The site on this UspA-family universal stress protein from Paucidesulfovibrio poses a mixed chemical problem. A loop bearing aromatic and aliphatic side chains runs into a helix studded with both charges, and several arginines lie nearby. A binder has to cover the greasy parts without stranding polar groups away from water. All structures and binding effects here were predicted by a model, and none is an experimental result.

Target: MINVKKILLPVDDSEYSTRAAEMTARVAQNFAAQVVVLSCYRIYKVPQFDDDTLGRAMDELIKERAAIIERQTAPLRQFEVEYETRIEGGRPSNIVPRFAQEEGVDLVIMGSKGRGDLEGLLLGSVTHKVMQSVQCPVLVVK

Starting design, a 74-residue minibinder: GDAVIRRLFQQLLAGIAEVEKRDLTDPIENLQIYARLTEAEIKKRGPENAPHLVDLLAATKLAIEAAKRKRAAN

The two are predicted to dock like this:
Amino acid sequence: MINVKKILLPVDDSEYSTRAAEMTARVAQNFAAQVVVLSCYRIYKVPQFDDDTLGRAMDELIKERAAIIERQTAPLRQFEVEYETRIEGGRPSNIVPRFAQEEGVDLVIMGSKGRGDLEGLLLGSVTHKVMQSVQCPVLVVK
Amino acid sequence: GDAVIRRLFQQLLAGIAEVEKRDLTDPIENLQIYARLTEAEIKKRGPENAPHLVDLLAATKLAIEAAKRKRAAN
């Protein structure tokens, strides 16, 4: 019998993430589980710009991701679910499996697609790669 | 000058191509942030006090536009 104590919820600013967050609120409430809400950002060092400019660009991306998390966590607050937030630099397809293993995540809940995925796809590339890599159950929300 | 802007533009285009080849990030989105920050710094200092940033901003805007046109053609 699996006792769900920690849920990982990767989010972006898509409708798929919104629906995943709503499902997570219900699941977490029913299990009295803690949720970790994760958003990822990616940036490259452009040699023509100095390190101060890179640092400020990273800060802006982090602020943007914090705003996404704030919007997407409204259902968790409404259902009074305990949660924490994480913003990580890197590819979500690498970060999500690593976080799930290292942090003892019992369940990953995520949208079937994300921002930038083609509307006609059945499954986004990040979601597909996460399903192949994590060792715990994955609940994919359409 | 024109020569400086052209050299920076060529360097930025090469960087965009490498990032896209390796699928590291969206270089257009990243460069738009760099450009906005550079524009703000020029405004703060005055363009006469930051001529290297004026050249870099010009080259960056050209590189963004060239990359957008290439993406749209595909």

The binder's second helix made most of the starting contacts. Every replacement below is in the binder, and contact partners belong to the target.

## Mutant 1: positions 34 and 37

Y34->S and L37->I changed the second helix. Y34 had touched the target's I43, V46, F49, T53 and L54 and hydrogen-bonded to the Y44 backbone, while L37 lay against T53, R56 and A57. Predicted binding was much weaker, and the binder could not be placed reliably. Serine probably left the ring's space empty, though the isoleucine may have contributed.

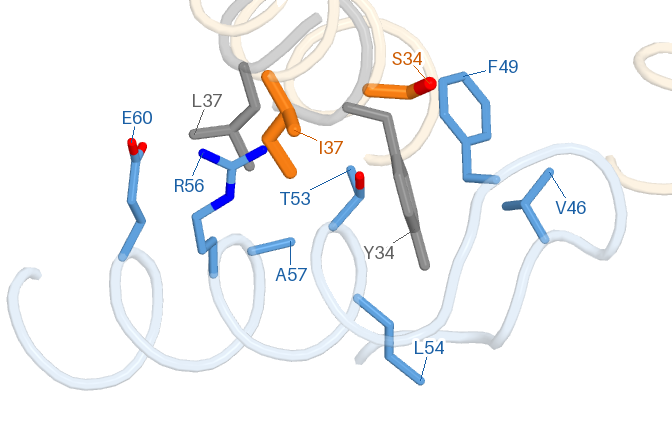
Y34->S and L37->I laid onto the earlier pose near target V46, F49, T53 and A57, with old side chains gray, new ones orange and target residues blue. These views use one predicted model apiece and draw its polar contacts as dashes; a bond that most other predictions lack is treated as absent in the text.

## Mutant 2: positions 37 and 56

L37->M was paired with L56->M in the third helix, where leucine had touched the target's Q48 and F49. Predicted affinity was far lower than for the starting design, with no trustworthy binding mode. Both sites stayed hydrophobic, so shape or methionine's extra flexibility may have mattered.

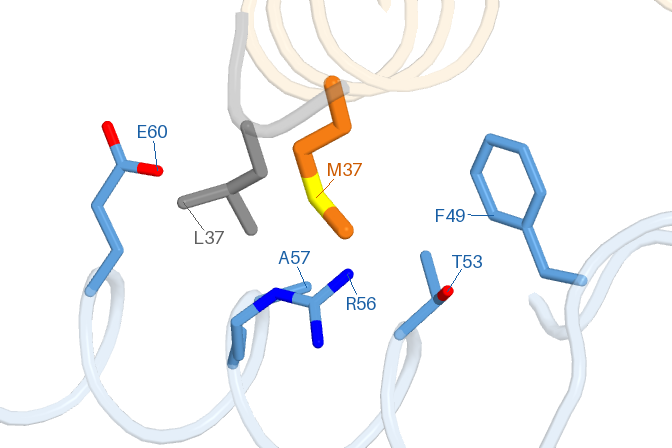
L37->M beside target T53, R56 and A57.

## Mutant 3: positions 34 and 56

Y34->Q and L56->R replaced two residues that shared the target's F49 as a partner. The predicted effect was strongly negative, and no dependable complex emerged. An amide and a charged group were presumably poor covers for this nonpolar patch.

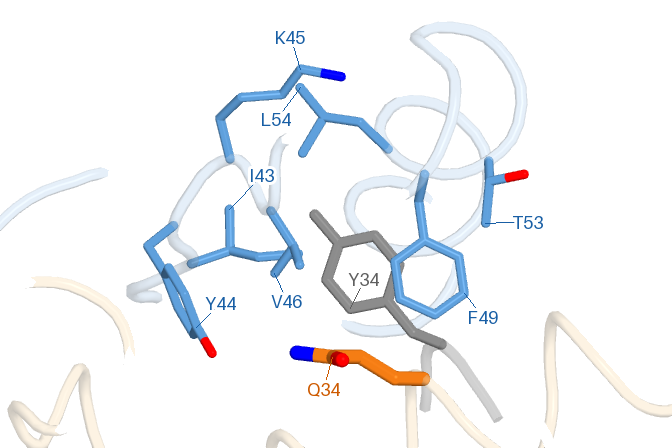
Y34->Q laid onto the earlier pose near target I43, V46, F49 and L54.

## Mutant 4: positions 12 and 31

L12->F enlarged a first-helix residue resting against the target's Q48, and L31->I reshaped a second-helix contact with V46. Predicted binding was much weaker, and the binder's position became uncertain. Crowding near the target loop is possible, but there were no reliable contacts to confirm it.

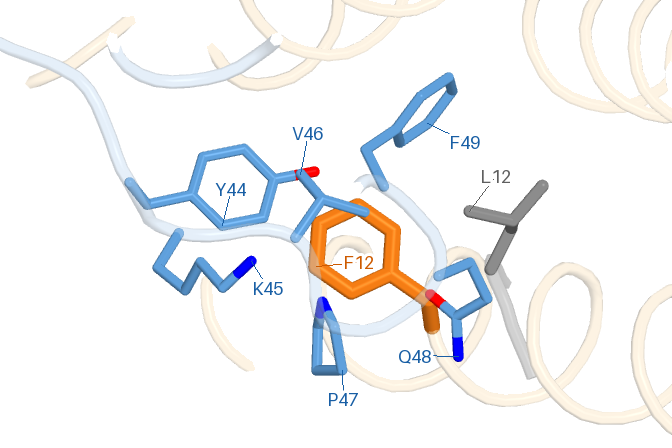
L12->F laid onto the earlier pose near target V46, Q48 and F49.

## Mutant 5: positions 11 and 33

Q11->Y replaced a hydrogen-bond partner of the target's Q48, and I33->N replaced a residue lying against A57, E60 and L61. Predicted affinity was far lower, without a credible docked structure. Asparagine may have been too polar for A57 and L61, although the tyrosine could also have been responsible.

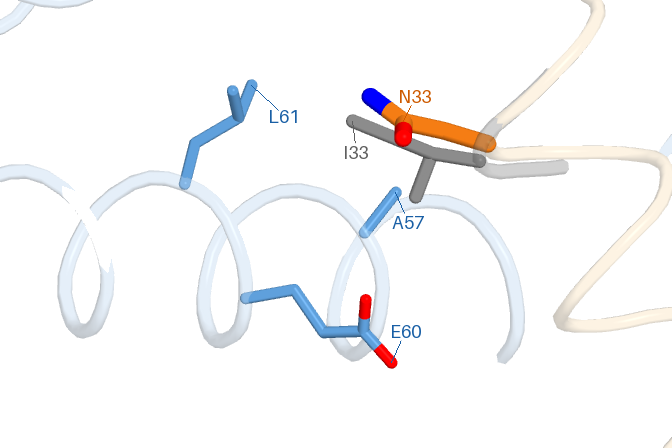
I33->N laid onto the earlier pose beside target A57, E60 and L61.

## Mutant 6: positions 27 and 42

P27->Y and I42->V both lay in the second helix. The proline had touched the target's Y44, and the isoleucine had no lasting partner. The predicted effect was large and positive, and both replacements were carried forward in the best design so far.

Y27 reached V46 as well as Y44, while V42 still made no consistent contact. Elsewhere, the binder's D23 gained a salt bridge to R42, Q11 lost its hydrogen bond to Q48, and V19 left Y44. The binder's R22 lost a backbone hydrogen bond to R91 and sat near the like charges of R91 and K129. Broader coverage of the loop by the ring is a plausible explanation, though neither replacement was tested alone.

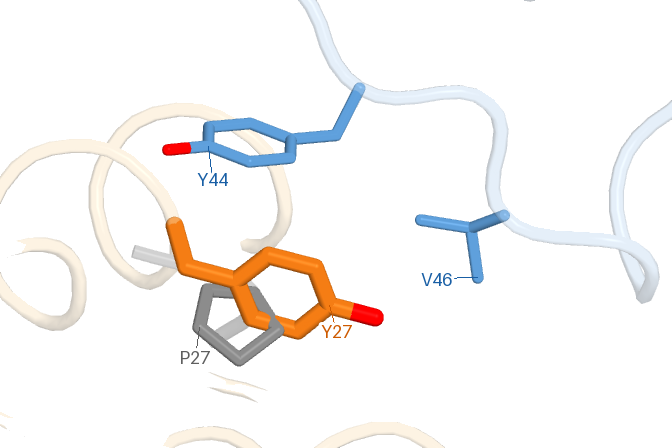
P27->Y beside target Y44 and V46.

## Mutant 7: positions 33 and 34

I33->K and Y34->V altered neighbors that together spanned the target from V46 and F49 to L61. Against the new best design so far, predicted binding was much weaker, and no pose could be trusted. Valine lacks tyrosine's reach and hydroxyl, and lysine probably brought charge too near a hydrophobic surface.

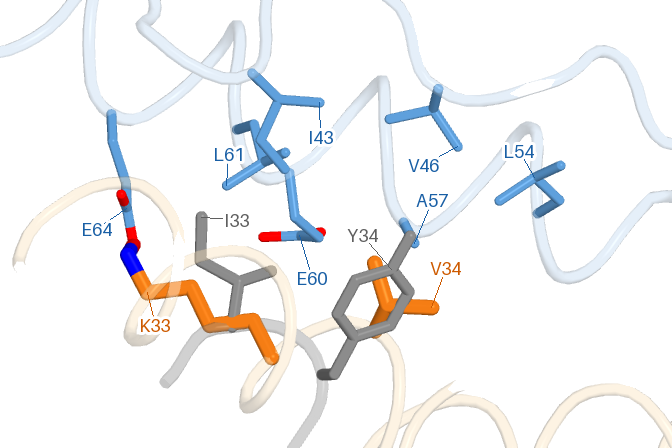
Y34->V and I33->K near target V46, L54, A57, E60 and L61.

## Mutant 8: positions 31 and 41

L31->E replaced the leucine against the target's V46, and E41->Y replaced a glutamate that by then only grazed R56. The predicted effect was strongly negative, leaving the binding mode unresolved. A carboxylate is an unlikely partner for valine, but the tyrosine's share of the loss is unknown.

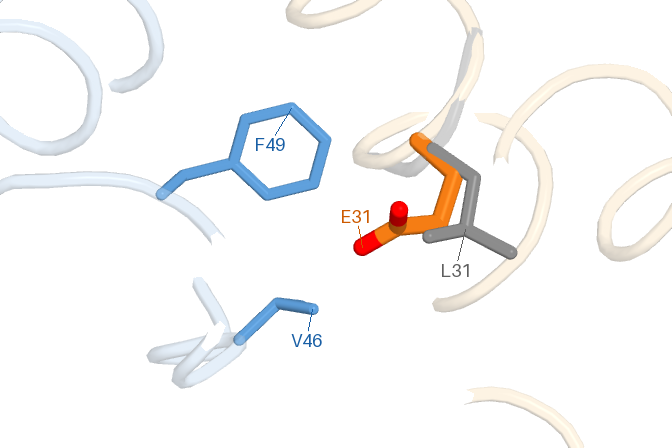
L31->E laid onto the earlier pose near target V46 and F49.

## Mutant 9: positions 22 and 33

R22->K changed the positive residue near the target's R91 and K129, and I33->V trimmed the side chain against A57, E60 and L61. Predicted affinity was higher, so this became the best design so far, with both replacements kept.

V33 retained all three partners, and K22 remained near R91 but no longer K129. The binder's E41 regained a salt bridge to R56, while R36 lost one to E60. Less repulsion, a closer fit of the helices, or both may have helped.

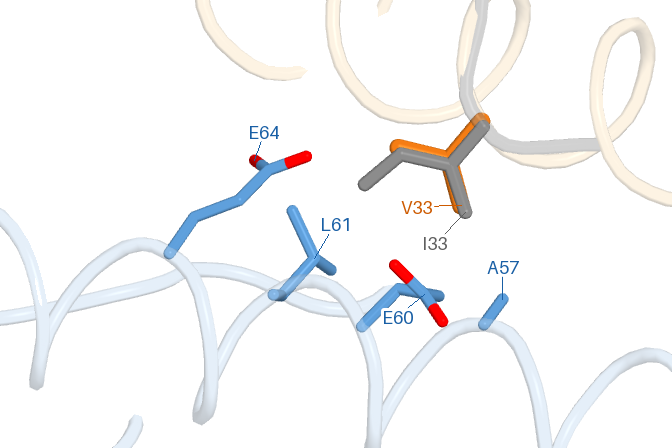
I33->V beside target A57, E60 and L61.

## Mutant 10: positions 23 and 37

D23->P replaced an aspartate that formed salt bridges with the target's R42 and R91, and L37->I revisited the contact with T53, R56 and A57. Predicted binding was much weaker than for the best design so far. I37 kept its partners, but P23 merely brushed Y44, and the binder's D26 lost its salt bridge to R115. Lost charge pairing seems a likely cause, though isoleucine had also featured in the first mutant's decline.

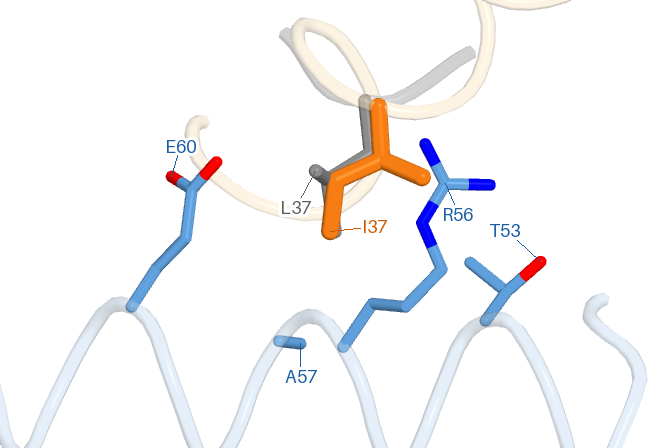
L37->I beside target T53, R56 and A57.

## Mutant 11: positions 27 and 30

Y27->Q removed the ring against the target's Y44 and V46. N30->G removed a side chain from a position that touched I43 and Y44 and hydrogen-bonded to the backbone of R42 and Y44. Predicted affinity was far lower. Q27 reached only Y44, G30 scarcely met I43, and the binder's L31 lost V46. The pair probably loosened the hold on the loop through both packing and hydrogen bonding.

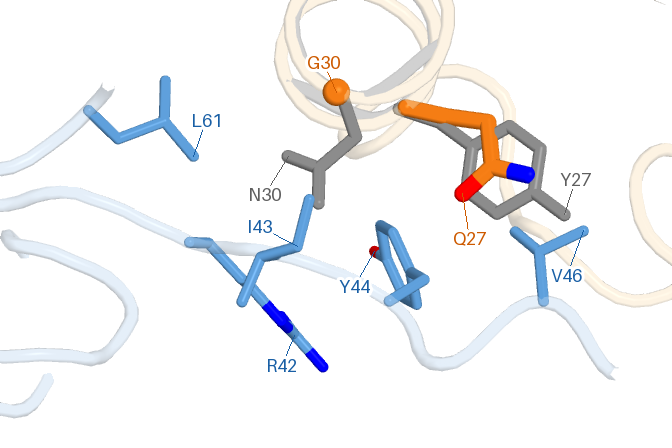
N30->G and Y27->Q near target R42, I43, Y44 and V46.

## Mutant 12: positions 30 and 34

N30->M and Y34->F replaced the two residues that hydrogen-bonded to the target loop's backbone at R42 and Y44. The predicted effect was negative, though less severe than the earlier losses. Both new side chains kept the old packing partners but lost the hydrogen bonds, and the binder's Y27 and L31 slipped off V46. Nonpolar bulk apparently made up for only part of what the amide and hydroxyl had supplied.

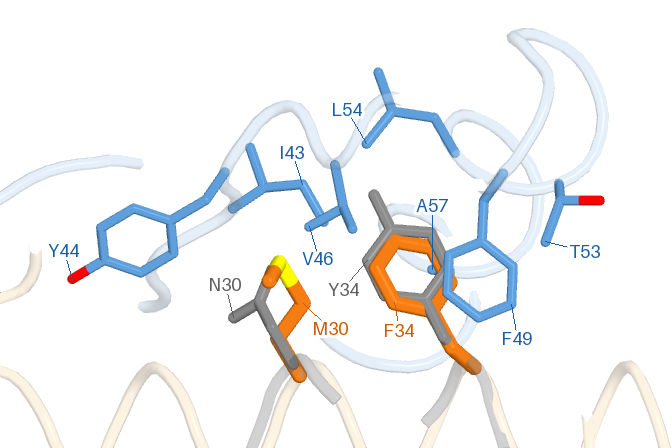
Y34->F and N30->M near target I43, Y44, F49 and L54.

## Mutant 13: positions 26 and 60

D26->Y replaced a second-helix aspartate that touched the target's R42 and paired with R115. T60->F enlarged a third-helix contact with F49. Predicted binding came out much weaker. Y26 lay against R42 and P92 without the salt bridge, and F60 still met F49, but the binder's L12 lost Q48 and Y27 lost V46. The missing charge or the added bulk may have shifted the binder.

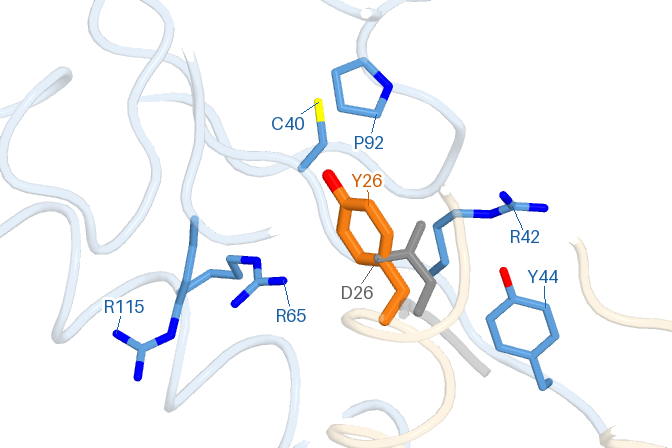
D26->Y near target R42, P92 and R115.

## Mutant 14: positions 12 and 60

L12->M and T60->E changed residues resting against the target's Q48 and F49, respectively. Predicted affinity was far lower. Both contacts survived, yet the binder's Y27 and L31 lost V46. A charge beside F49 could be unfavorable, but the contacts do not fully explain so large a drop.

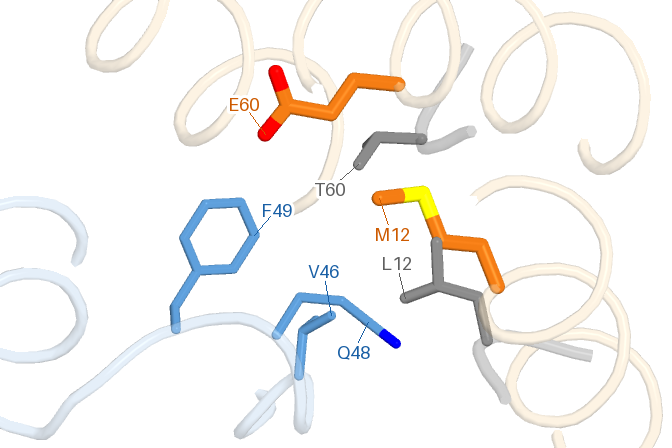
L12->M and T60->E near target V46, Q48 and F49.

## Mutant 15: positions 22 and 31

K22->E reversed the charge near the target's R91, and L31->R replaced the leucine against V46. The predicted effect was strongly negative. E22 formed a salt bridge with K129, but R31 only skimmed Y44 and V46, and the binder's Y27 lost both. Disrupted packing along the loop probably outweighed any gain from the new ion pair.

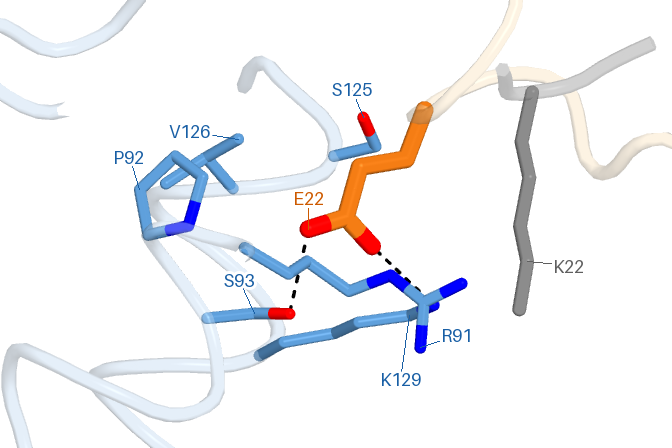
K22->E near target R91 and K129.

## Mutant 16: positions 8 and 36

L8->N changed a first-helix residue in marginal contact with the target's Q48, and R36->Q replaced an arginine then paired with E64. Predicted binding was about the same, and neither replacement was kept. N8 had no lasting partner, Q36 brushed E60, and the binder's E41 lost its salt bridge to R56. These ion pairs may have been worth little because water competes for exposed charges.

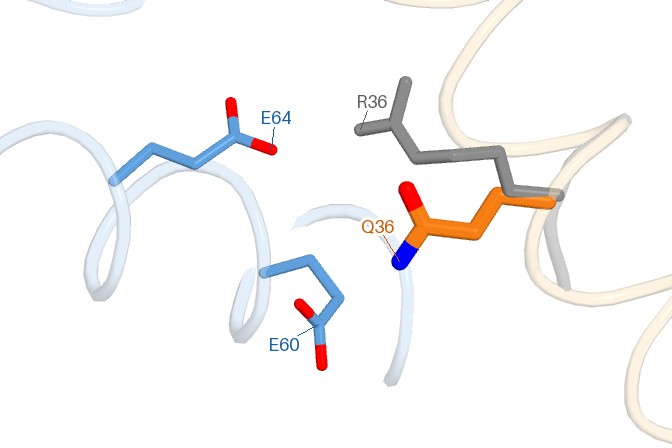
R36->Q beside target E60 and E64.

## Mutant 17: positions 8 and 37

L8->E changed the same marginal contact, and L37->E replaced the leucine against the target's T53, R56 and A57. Predicted affinity was far lower, with no reliable placement of the binder. Since position 8 had tolerated asparagine, position 37 is the likelier cause. Even with R56 nearby, glutamate may not have matched leucine's fit.

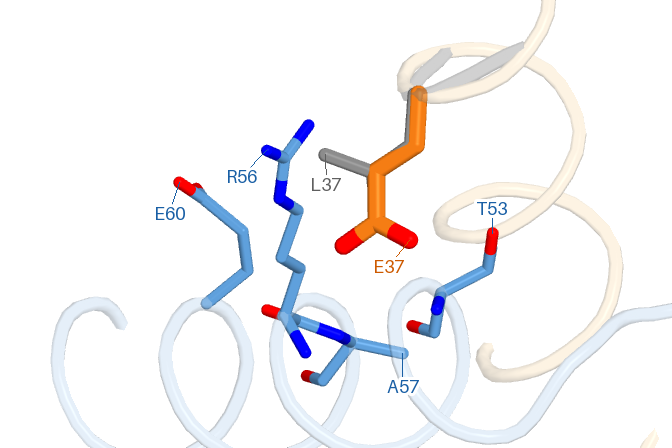
L37->E laid onto the earlier pose beside target T53, R56 and A57.

## Mutant 18: positions 11 and 22

Q11->E changed a residue lying against the target's Q48, and K22->E again reversed the charge near R91. Predicted affinity was essentially unchanged, and the pair was not adopted. E11 barely reached Q48, while E22 formed salt bridges with R91 and K129. Those either added little or offset a loss at position 11. This tolerance of E22 points to L31->R as the main problem in mutant 15.

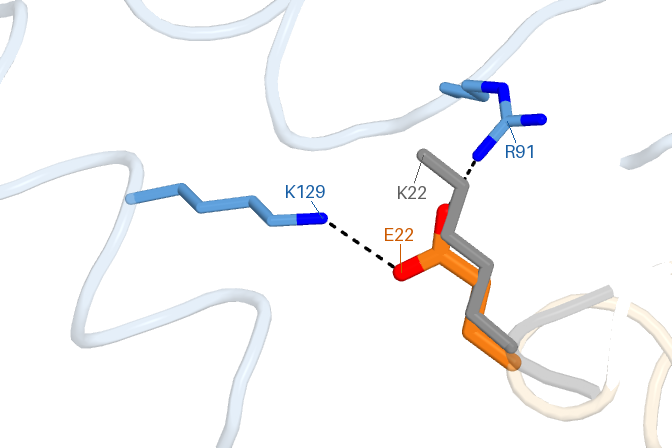
K22->E beside target R91 and K129.

## The resulting design

The best design overall was mutant 9, carrying R22->K, P27->Y, I33->V and I42->V. Its predicted binding was much stronger than the starting design's, and its interface was modelled with confidence.

Final sequence: GDAVIRRLFQQLLAGIAEVEKKDLTDYIENLQVYARLTEAEVKKRGPENAPHLVDLLAATKLAIEAAKRKRAAN

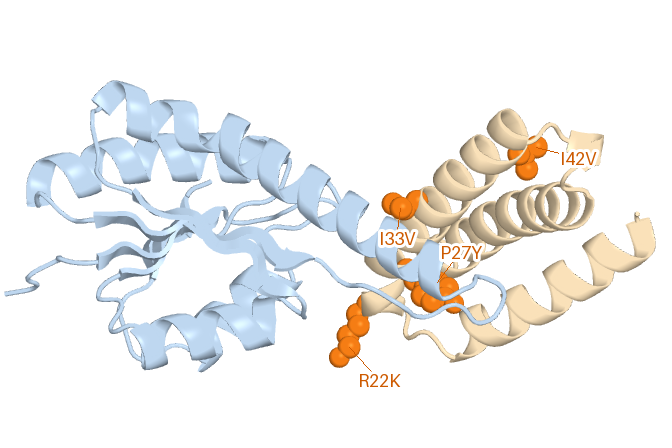
The whole final complex, with the target pale blue, the binder pale orange and side chains that differ from the start as orange spheres.

## What this target wants

Because replacements came in pairs, preferences at single positions remain inferences. The predictions favor a second helix that both covers the target loop and hydrogen-bonds to its backbone. That means a tyrosine at binder position 34 to reach V46, F49 and L54 and bond to Y44, and an asparagine at 30 for the R42 and Y44 backbone. A tyrosine at 27 and a leucine at 31 complete the cover over Y44 and V46.

Against the target helix, they favor a compact hydrophobic residue such as valine at 33, and leucine at 37. The binder's L12, L56 and T60 are best left in place around Q48 and F49. Aspartates at 23 and 26 suit the target's R42, R91 and R115, whereas positions 8, 11, 22 and 36 appear more forgiving.

The predictions argue against shrinking Y34, removing the backbone hydrogen bonds, or putting polar or charged groups on the hydrophobic contacts. Even conservative swaps of the interface leucines accompanied large predicted losses, and new salt bridges at the edge brought no evident gain.